Q: What stands out at the site this nanobody faces?

A: A phenylalanine on a target loop, with several binder side chains gathered around it. The target is a TfoX N-terminal domain-containing protein from Burkholderiaceae. All structures and outcomes here are computed, not measured.

Q: The target's sequence is: MATRRPDPFIEHLLELMGPLAARIGPVTAKRMFGGHGLFYDGLMFALVSGGTCYLKADDATRGKFEAEGSEPFRYQSAKREVTMRHYLSLPPAALESPAAMTPWAKLAVEAALRLGNAG

The starting nanobody is: QLQLVESGGGLVQPGGSLRLSCEASGFSISIYTMYWYRQAPGKQRELVAFIDGDGFSDYADSVKGRFTISRDNAKNTVYLQMNSLRPEDTAIYYCAKDGLRRGVAVTYWGKGTPVTVSS

Here is the predicted structure of the unmutated complex.
Amino acid sequence: MATRRPDPFIEHLLELMGPLAARIGPVTAKRMFGGHGLFYDGLMFALVSGGTCYLKADDATRGKFEAEGSEPFRYQSAKREVTMRHYLSLPPAALESPAAMTPWAKLAVEAALRLGNAG
Amino acid sequence: QLQLVESGGGLVQPGGSLRLSCEASGFSISIYTMYWYRQAPGKQRELVAFIDGDGFSDYADSVKGRFTISRDNAKNTVYLQMNSLRPEDTAIYYCAKDGLRRGVAVTYWGKGTPVTVSS
Repeated sequence: MATRRPDPFIEHLLELMGPLAARIGPVTAKRMFGGHGLFYDGLMFALVSGGTCYLKADDATRGKFEAEGSEPFRYQSAKREVTMRHYLSLPPAALESPAAMTPWAKLAVEAALRLGNAG
Repeated sequence: QLQLVESGGGLVQPGGSLRLSCEASGFSISIYTMYWYRQAPGKQRELVAFIDGDGFSDYADSVKGRFTISRDNAKNTVYLQMNSLRPEDTAIYYCAKDGLRRGVAVTYWGKGTPVTVSS
């Protein structure tokens, strides 16, 4: 049985998302297999793997991430690389302050809502 | 009232199969991440699988390749297809959803459906 301790990077991300959470409601993290998911009201809008945060993006927002050099989340399955097209790496500048993080985290929550509704 | 009701558990021999169902009421599952957890006697509850609002899913290593999570939005139901069952899969299986209650992050749990894998 594994005992889990708070991950400092996850705590930092939640701190940076504090102003967003104050406006919309709690943002939480859940440990999920090999990483963490970040959630608002039951919607996963980010995943964290290998020390990197990936934010949910859709066709409406992908270009903004790509303009900052963001890359999609990729992982190796037994036979091939899988690309998660709806999860794009957080621009490094977003880690500098809550003000820098807020617009990106907001885009991710909005994309999560749109993608679920399109489903 | 938000409710999650699991069914489909039972006694099965090693190598057998079961399909669990979780019928949701009081909300639409379509945009939310839905979970299956399990709890074996004397152990902590552990995440088995999740499926998010756009169909991304993943599994605990111990069940990967044998279990499949899916959902039917029209029936408001989440499924767990369990194949090649082993005695160590014996547990009570719970459907779950995260959400907010009066602005506070909570987890909603089903009542559970028992699964016993035994000769």

Numbering runs sequentially along each chain, without an antibody scheme. In CDR1, Ile31 rests against the target's Leu43 and Gly116. Does I31D make a better binder?

A: No, a far worse one is predicted. No reliable pose emerges, probably because a charge suits this nonpolar patch poorly.

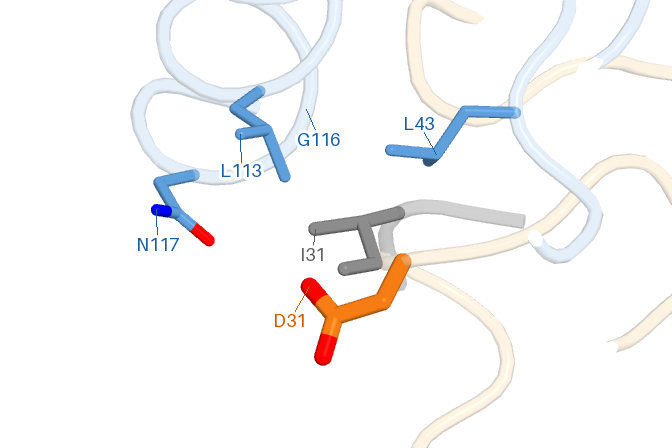
I31D laid onto the parent's pose near Leu43, Leu113, Gly116 and Asn117, with the old side chain gray, the new one orange and target residues blue. These views use one predicted model apiece and draw its polar contacts as dashes; a bond that most other predictions lack is treated as absent in the text.

Q: Asp52 in CDR2 hydrogen-bonds to the target's Tyr87. Is D52P better, worse or equivalent?

A: Much worse in the prediction, with no settled placement. Proline cannot make that bond and may distort the loop.

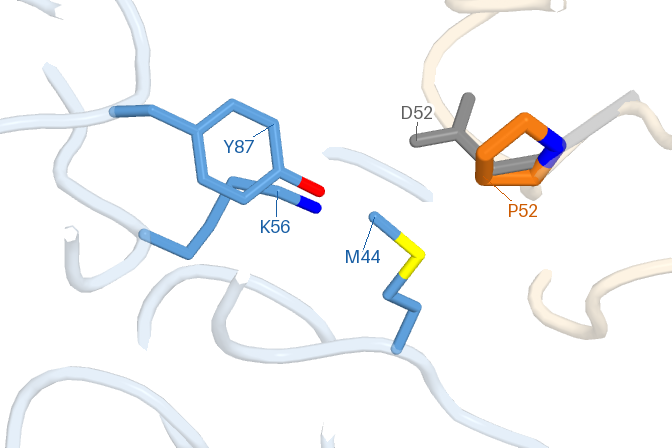
D52P beside target Met44, Lys56 and Tyr87.

Q: Tyr59 in CDR2 grazes that loop phenylalanine, the target's Phe33. Is Y59V an improvement?

A: Yes, a predicted improvement, and this variant becomes the parent, the design that further mutations build on. Valine also just grazes Phe33, so the contacts don't explain the gain.

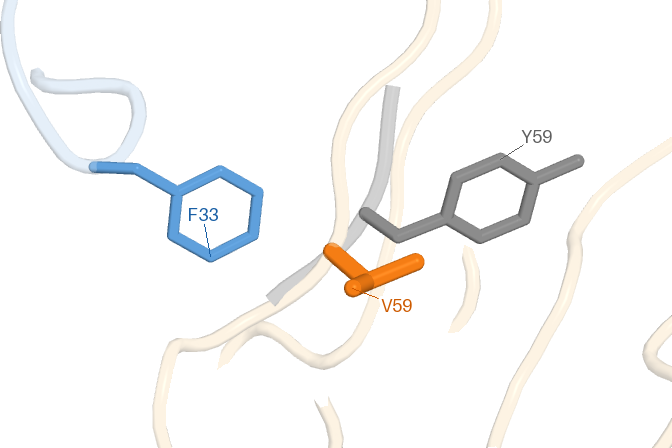
Y59V beside target Phe33.

Q: Gly99 in CDR3 brushes the target's Asp41 and Gly42. How is binding affected by G99N?

A: Very negatively, as modelled. The pose becomes uncertain; perhaps there is no room for a side chain, or the loop needs glycine's flexibility.

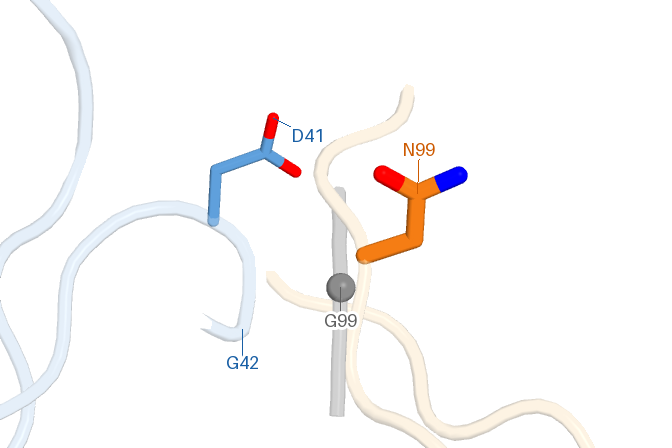
G99N beside target Asp41 and Gly42.

Q: Its neighbor Leu100 lies against the target's Pro26 and Asp41, with a backbone hydrogen bond to the latter. Does L100G damage binding?

A: It does; predicted binding suffers badly, and no dependable pose remains. Glycine removes the hydrophobic side chain and probably loosens the loop.

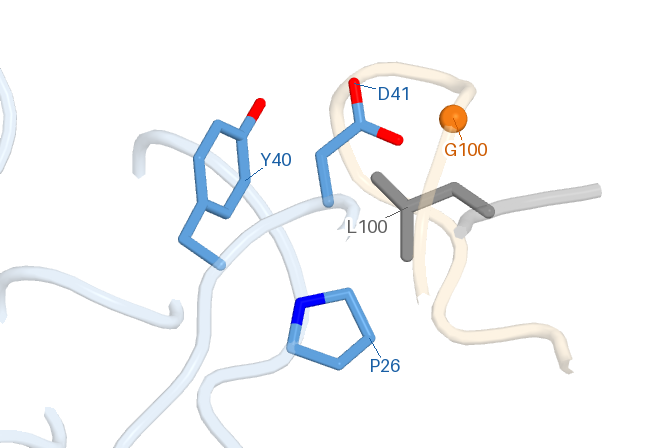
L100G laid onto the parent's pose near target Pro26, Tyr40 and Asp41.

Q: Tyr35 in CDR1 presses on the target's Lys30 and Phe39. Does Y35V make a better binder?

A: No, it is computed to be far worse, without a clear placement. Valine is probably too short to cover these strand residues.

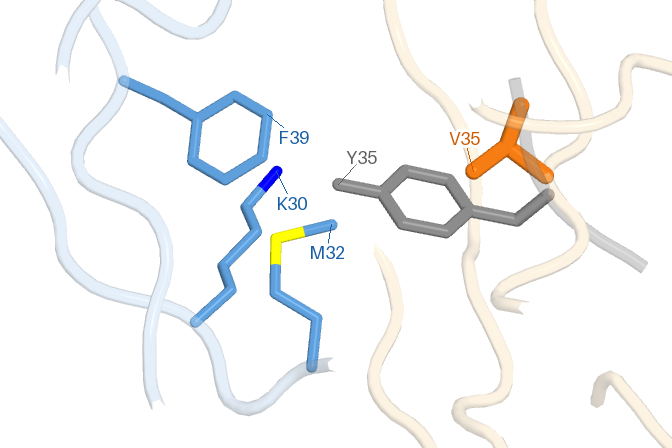
Y35V beside target Lys30, Met32 and Phe39.

Q: Phe50 in CDR2 sits against the target's Met32 and Phe33. Is F50V better, worse or equivalent?

A: A much worse binder is expected. Valine still touches both, but likely fills the space less well than a ring. Elsewhere, binder Ala105 gains contact with target Pro26, while binder Asp54 loses its hydrogen bond to target His86 and binder Phe56 leaves target Leu47.

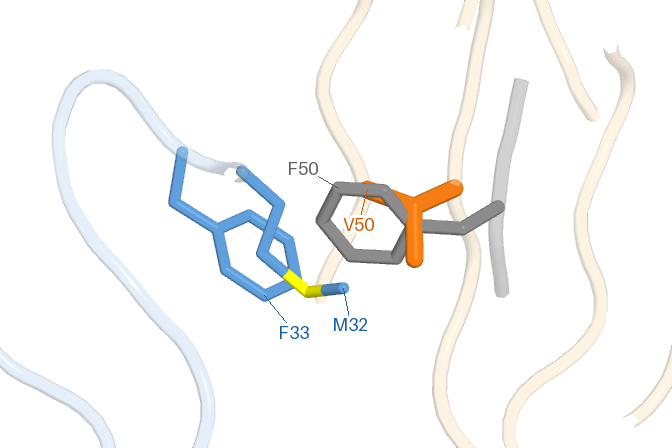
F50V beside target Met32 and Phe33.

Q: Tyr32 in CDR1 covers the target's Asp41, Gly42 and Leu43. Is Y32S an improvement?

A: No, a large predicted regression. Serine only skims Gly42, suggesting that this position needs more bulk or more nonpolar surface.

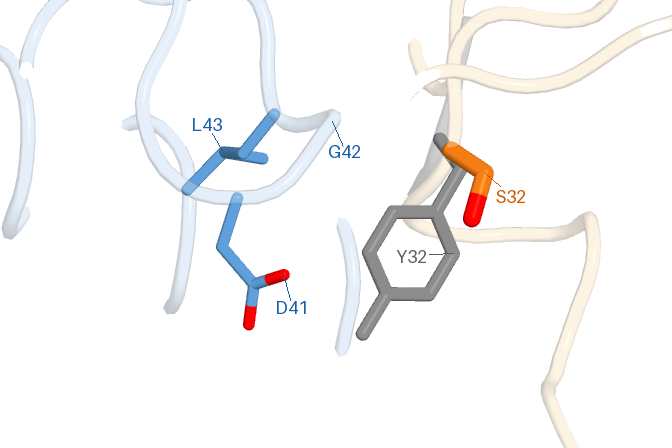
Y32S beside target Asp41, Gly42 and Leu43.

Q: Thr33 in CDR1 meets the target's Phe39, and its backbone hydrogen-bonds to that of target Gly42. How does T33V affect binding?

A: Negatively, by prediction. Valine keeps the Phe39 contact, but the backbone bond goes. The two side chains are similar in size, so threonine's hydroxyl may help set the local geometry.

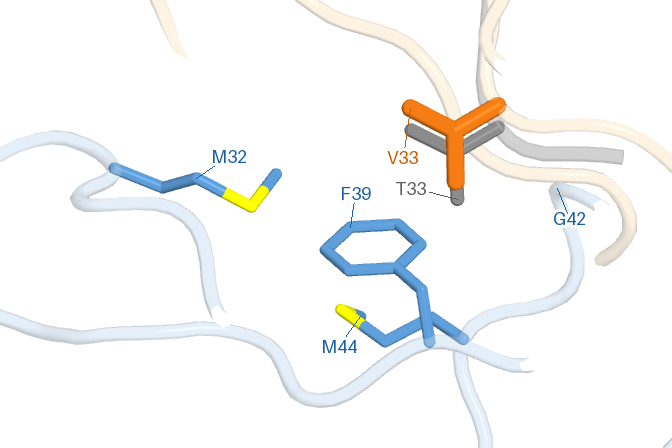
T33V beside target Met32, Phe39, Gly42 and Met44.

Q: Asp98 in CDR3 forms a salt bridge with the target's Lys30. Does D98E damage binding?

A: It does; modelled binding suffers. Glutamate keeps the bridge and also lies against Lys30, so the contacts offer no clear cause. Its extra length may fit awkwardly.

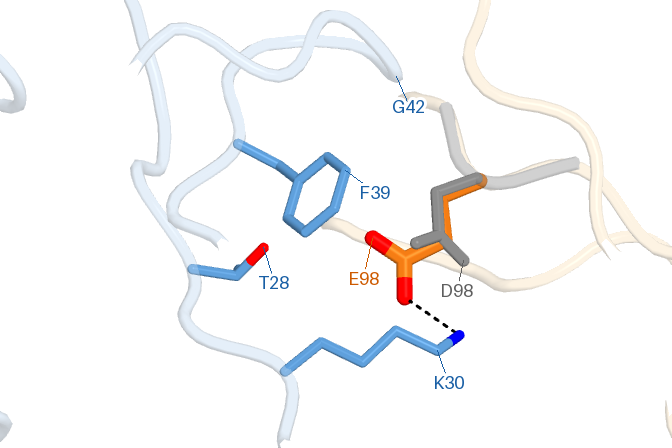
D98E beside target Thr28, Lys30, Phe39 and Gly42.

Q: Ser28 in CDR1 has no consistent contact with the target. Does S28T make a better binder?

A: No, the prediction is about the same, and the parent stays. Threonine makes no lasting contact either, which is probably why.

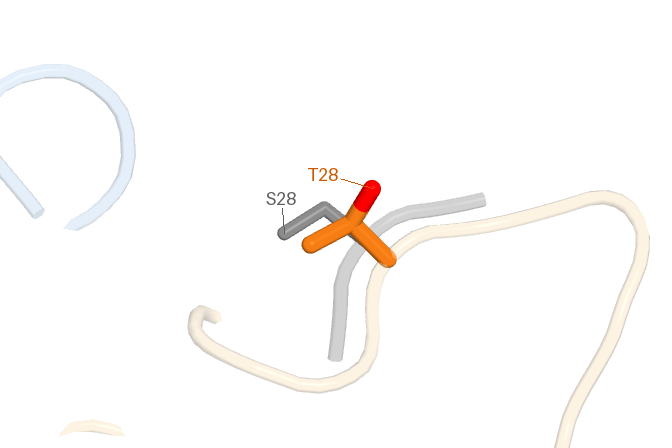
S28T, with no target residue near enough to draw.

Q: Asp58 in CDR2 leans on the target's Phe33. Is D58Y better, worse or equivalent?

A: Far worse, as computed. Tyrosine still meets Phe33, but binder Tyr37 loses its hydrogen bond to target Lys30, and binder Asp54 its salt bridge with target Lys56. The bulky ring may nudge the nanobody out of position.

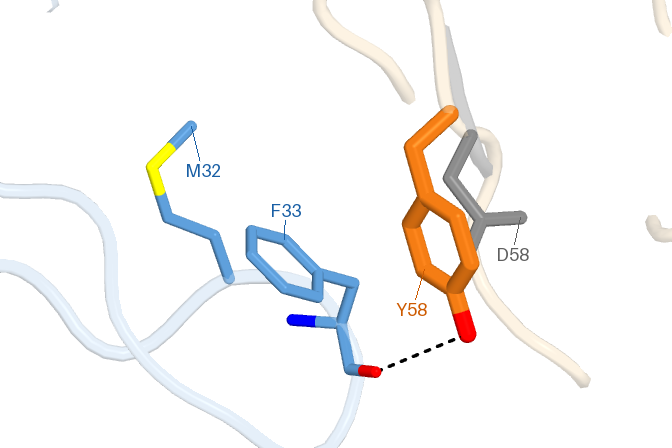
D58Y beside target Met32 and Phe33.

Q: Back at the binder's Ile31, against target Leu43 and Gly116, is I31T an improvement?

A: No; predicted binding is about level, so isoleucine stays. Threonine only brushes target Leu43, Gly116 and Asn117. Close packing seems dispensable here, which points to charge as aspartate's problem.

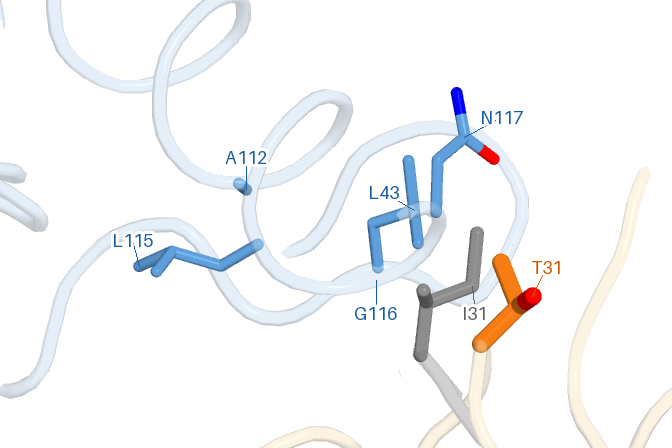
I31T beside target Leu43, Ala112, Leu115, Gly116 and Asn117.

Q: The binder's Thr33 touches target Phe39 and bonds to the backbone of Gly42. How does T33L affect binding?

A: Negatively, in the prediction. Leucine reaches target Met32 as well as Phe39, but loses the backbone bond. Binder Asp52 also parts from target Met44 and Tyr87, and binder Phe56 from target Leu47. Besides lacking the hydroxyl, leucine may crowd its neighbors.

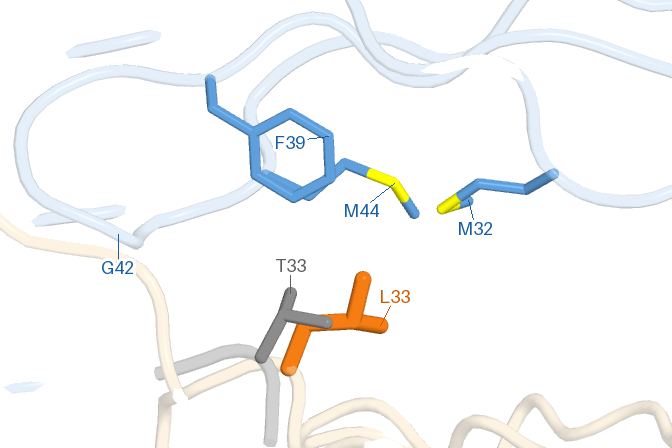
T33L beside target Met32, Phe39, Gly42 and Met44.

Q: Asp54 in CDR2 has a salt bridge to the target's Lys56 and a hydrogen bond to its His86. Does D54S damage binding?

A: It doesn't; predicted binding improves greatly, and D54S joins Y59V in the parent. Serine nestles against target Lys56, His86 and Leu115, while binder Ser30 gains a hydrogen bond to the backbone of target Gly116. A small neutral residue may fit better and cost less to remove from water than a carboxylate.

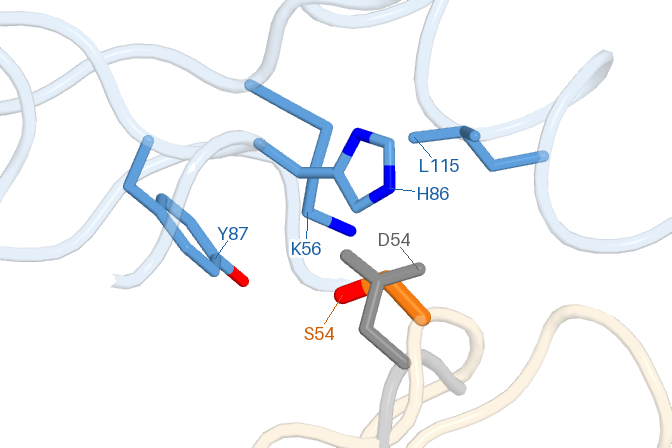
D54S beside target Lys56, His86, Tyr87 and Leu115.

Q: In this parent, Thr33 still has its contact with target Phe39 and its backbone bond to Gly42. Does T33M make a better binder?

A: No, a far worse one is predicted. Methionine touches target Met32, Phe39 and Met44 and keeps the backbone bond, so losing that bond cannot explain every setback here. The position seems to prefer threonine's compact, partly polar side chain.

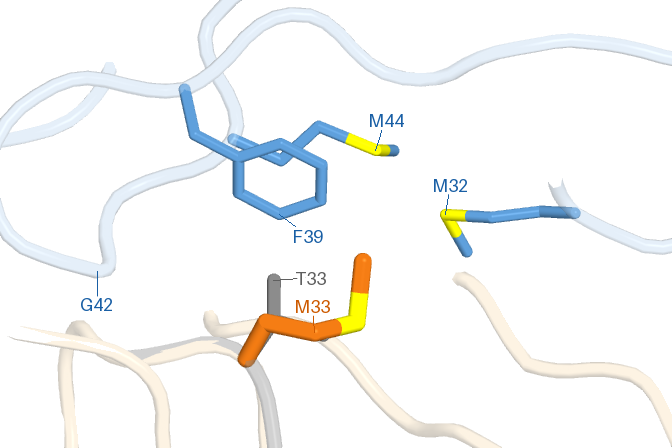
T33M beside target Met32, Phe39, Gly42 and Met44.

Q: The binder's Tyr32 now lies on target Asp41 and Gly42. Is Y32L better, worse or equivalent?

A: Better, as modelled, and the mutation is kept. Leucine rests on Gly42 alone; binder Ser30 loses its bond to target Gly116, and binder Phe56 its contact with target Phe73. Those losses don't account for a gain, but leucine may supply nonpolar bulk that serine lacks while fitting more easily than tyrosine.

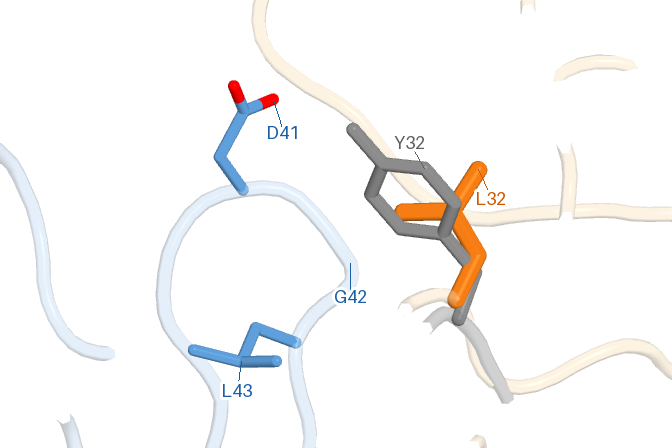
Y32L beside target Asp41, Gly42 and Leu43.

Q: Which design comes out best overall?

A: The one carrying Y32L, D54S and Y59V, which is predicted to bind far better than the start and has a confidently modelled interface.

Its sequence is: QLQLVESGGGLVQPGGSLRLSCEASGFSISILTMYWYRQAPGKQRELVAFIDGSGFSDVADSVKGRFTISRDNAKNTVYLQMNSLRPEDTAIYYCAKDGLRRGVAVTYWGKGTPVTVSS

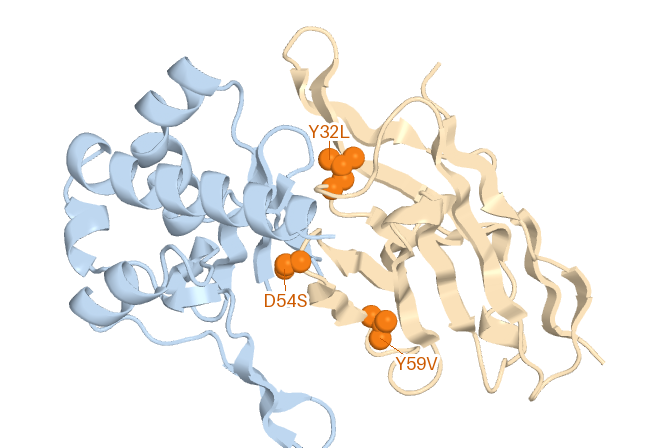
The whole final complex, target pale blue and binder pale orange, with the side chains changed by Y32L, D54S and Y59V as orange spheres.

Q: What does this target want from a binder?

A: The predictions favor nonpolar cover for the target's Met32 and Phe33, from an aromatic binder Phe50 alongside framework Leu47. Binder Phe56 covers target Met44, Leu47, Met84 and Tyr87, and binder Leu100 holds target Pro26 and Asp41. For polar anchors, they favor binder Asp98, Tyr35 and Tyr37 around target Lys30, and binder Asp52 pairing with target Lys56 and Tyr87.

Elsewhere on the binder, they favor leucine at 32, threonine at 33, a small neutral serine at 54, valine at 59 and glycine at 99. They disfavor a negative charge at 31, proline at 52, hydrophobic replacements at 33, larger residues at 58 or 98, and much smaller ones at 32, 35, 50 or 100. Fit appears to matter more than added contacts, and even a salt bridge can be worth giving up.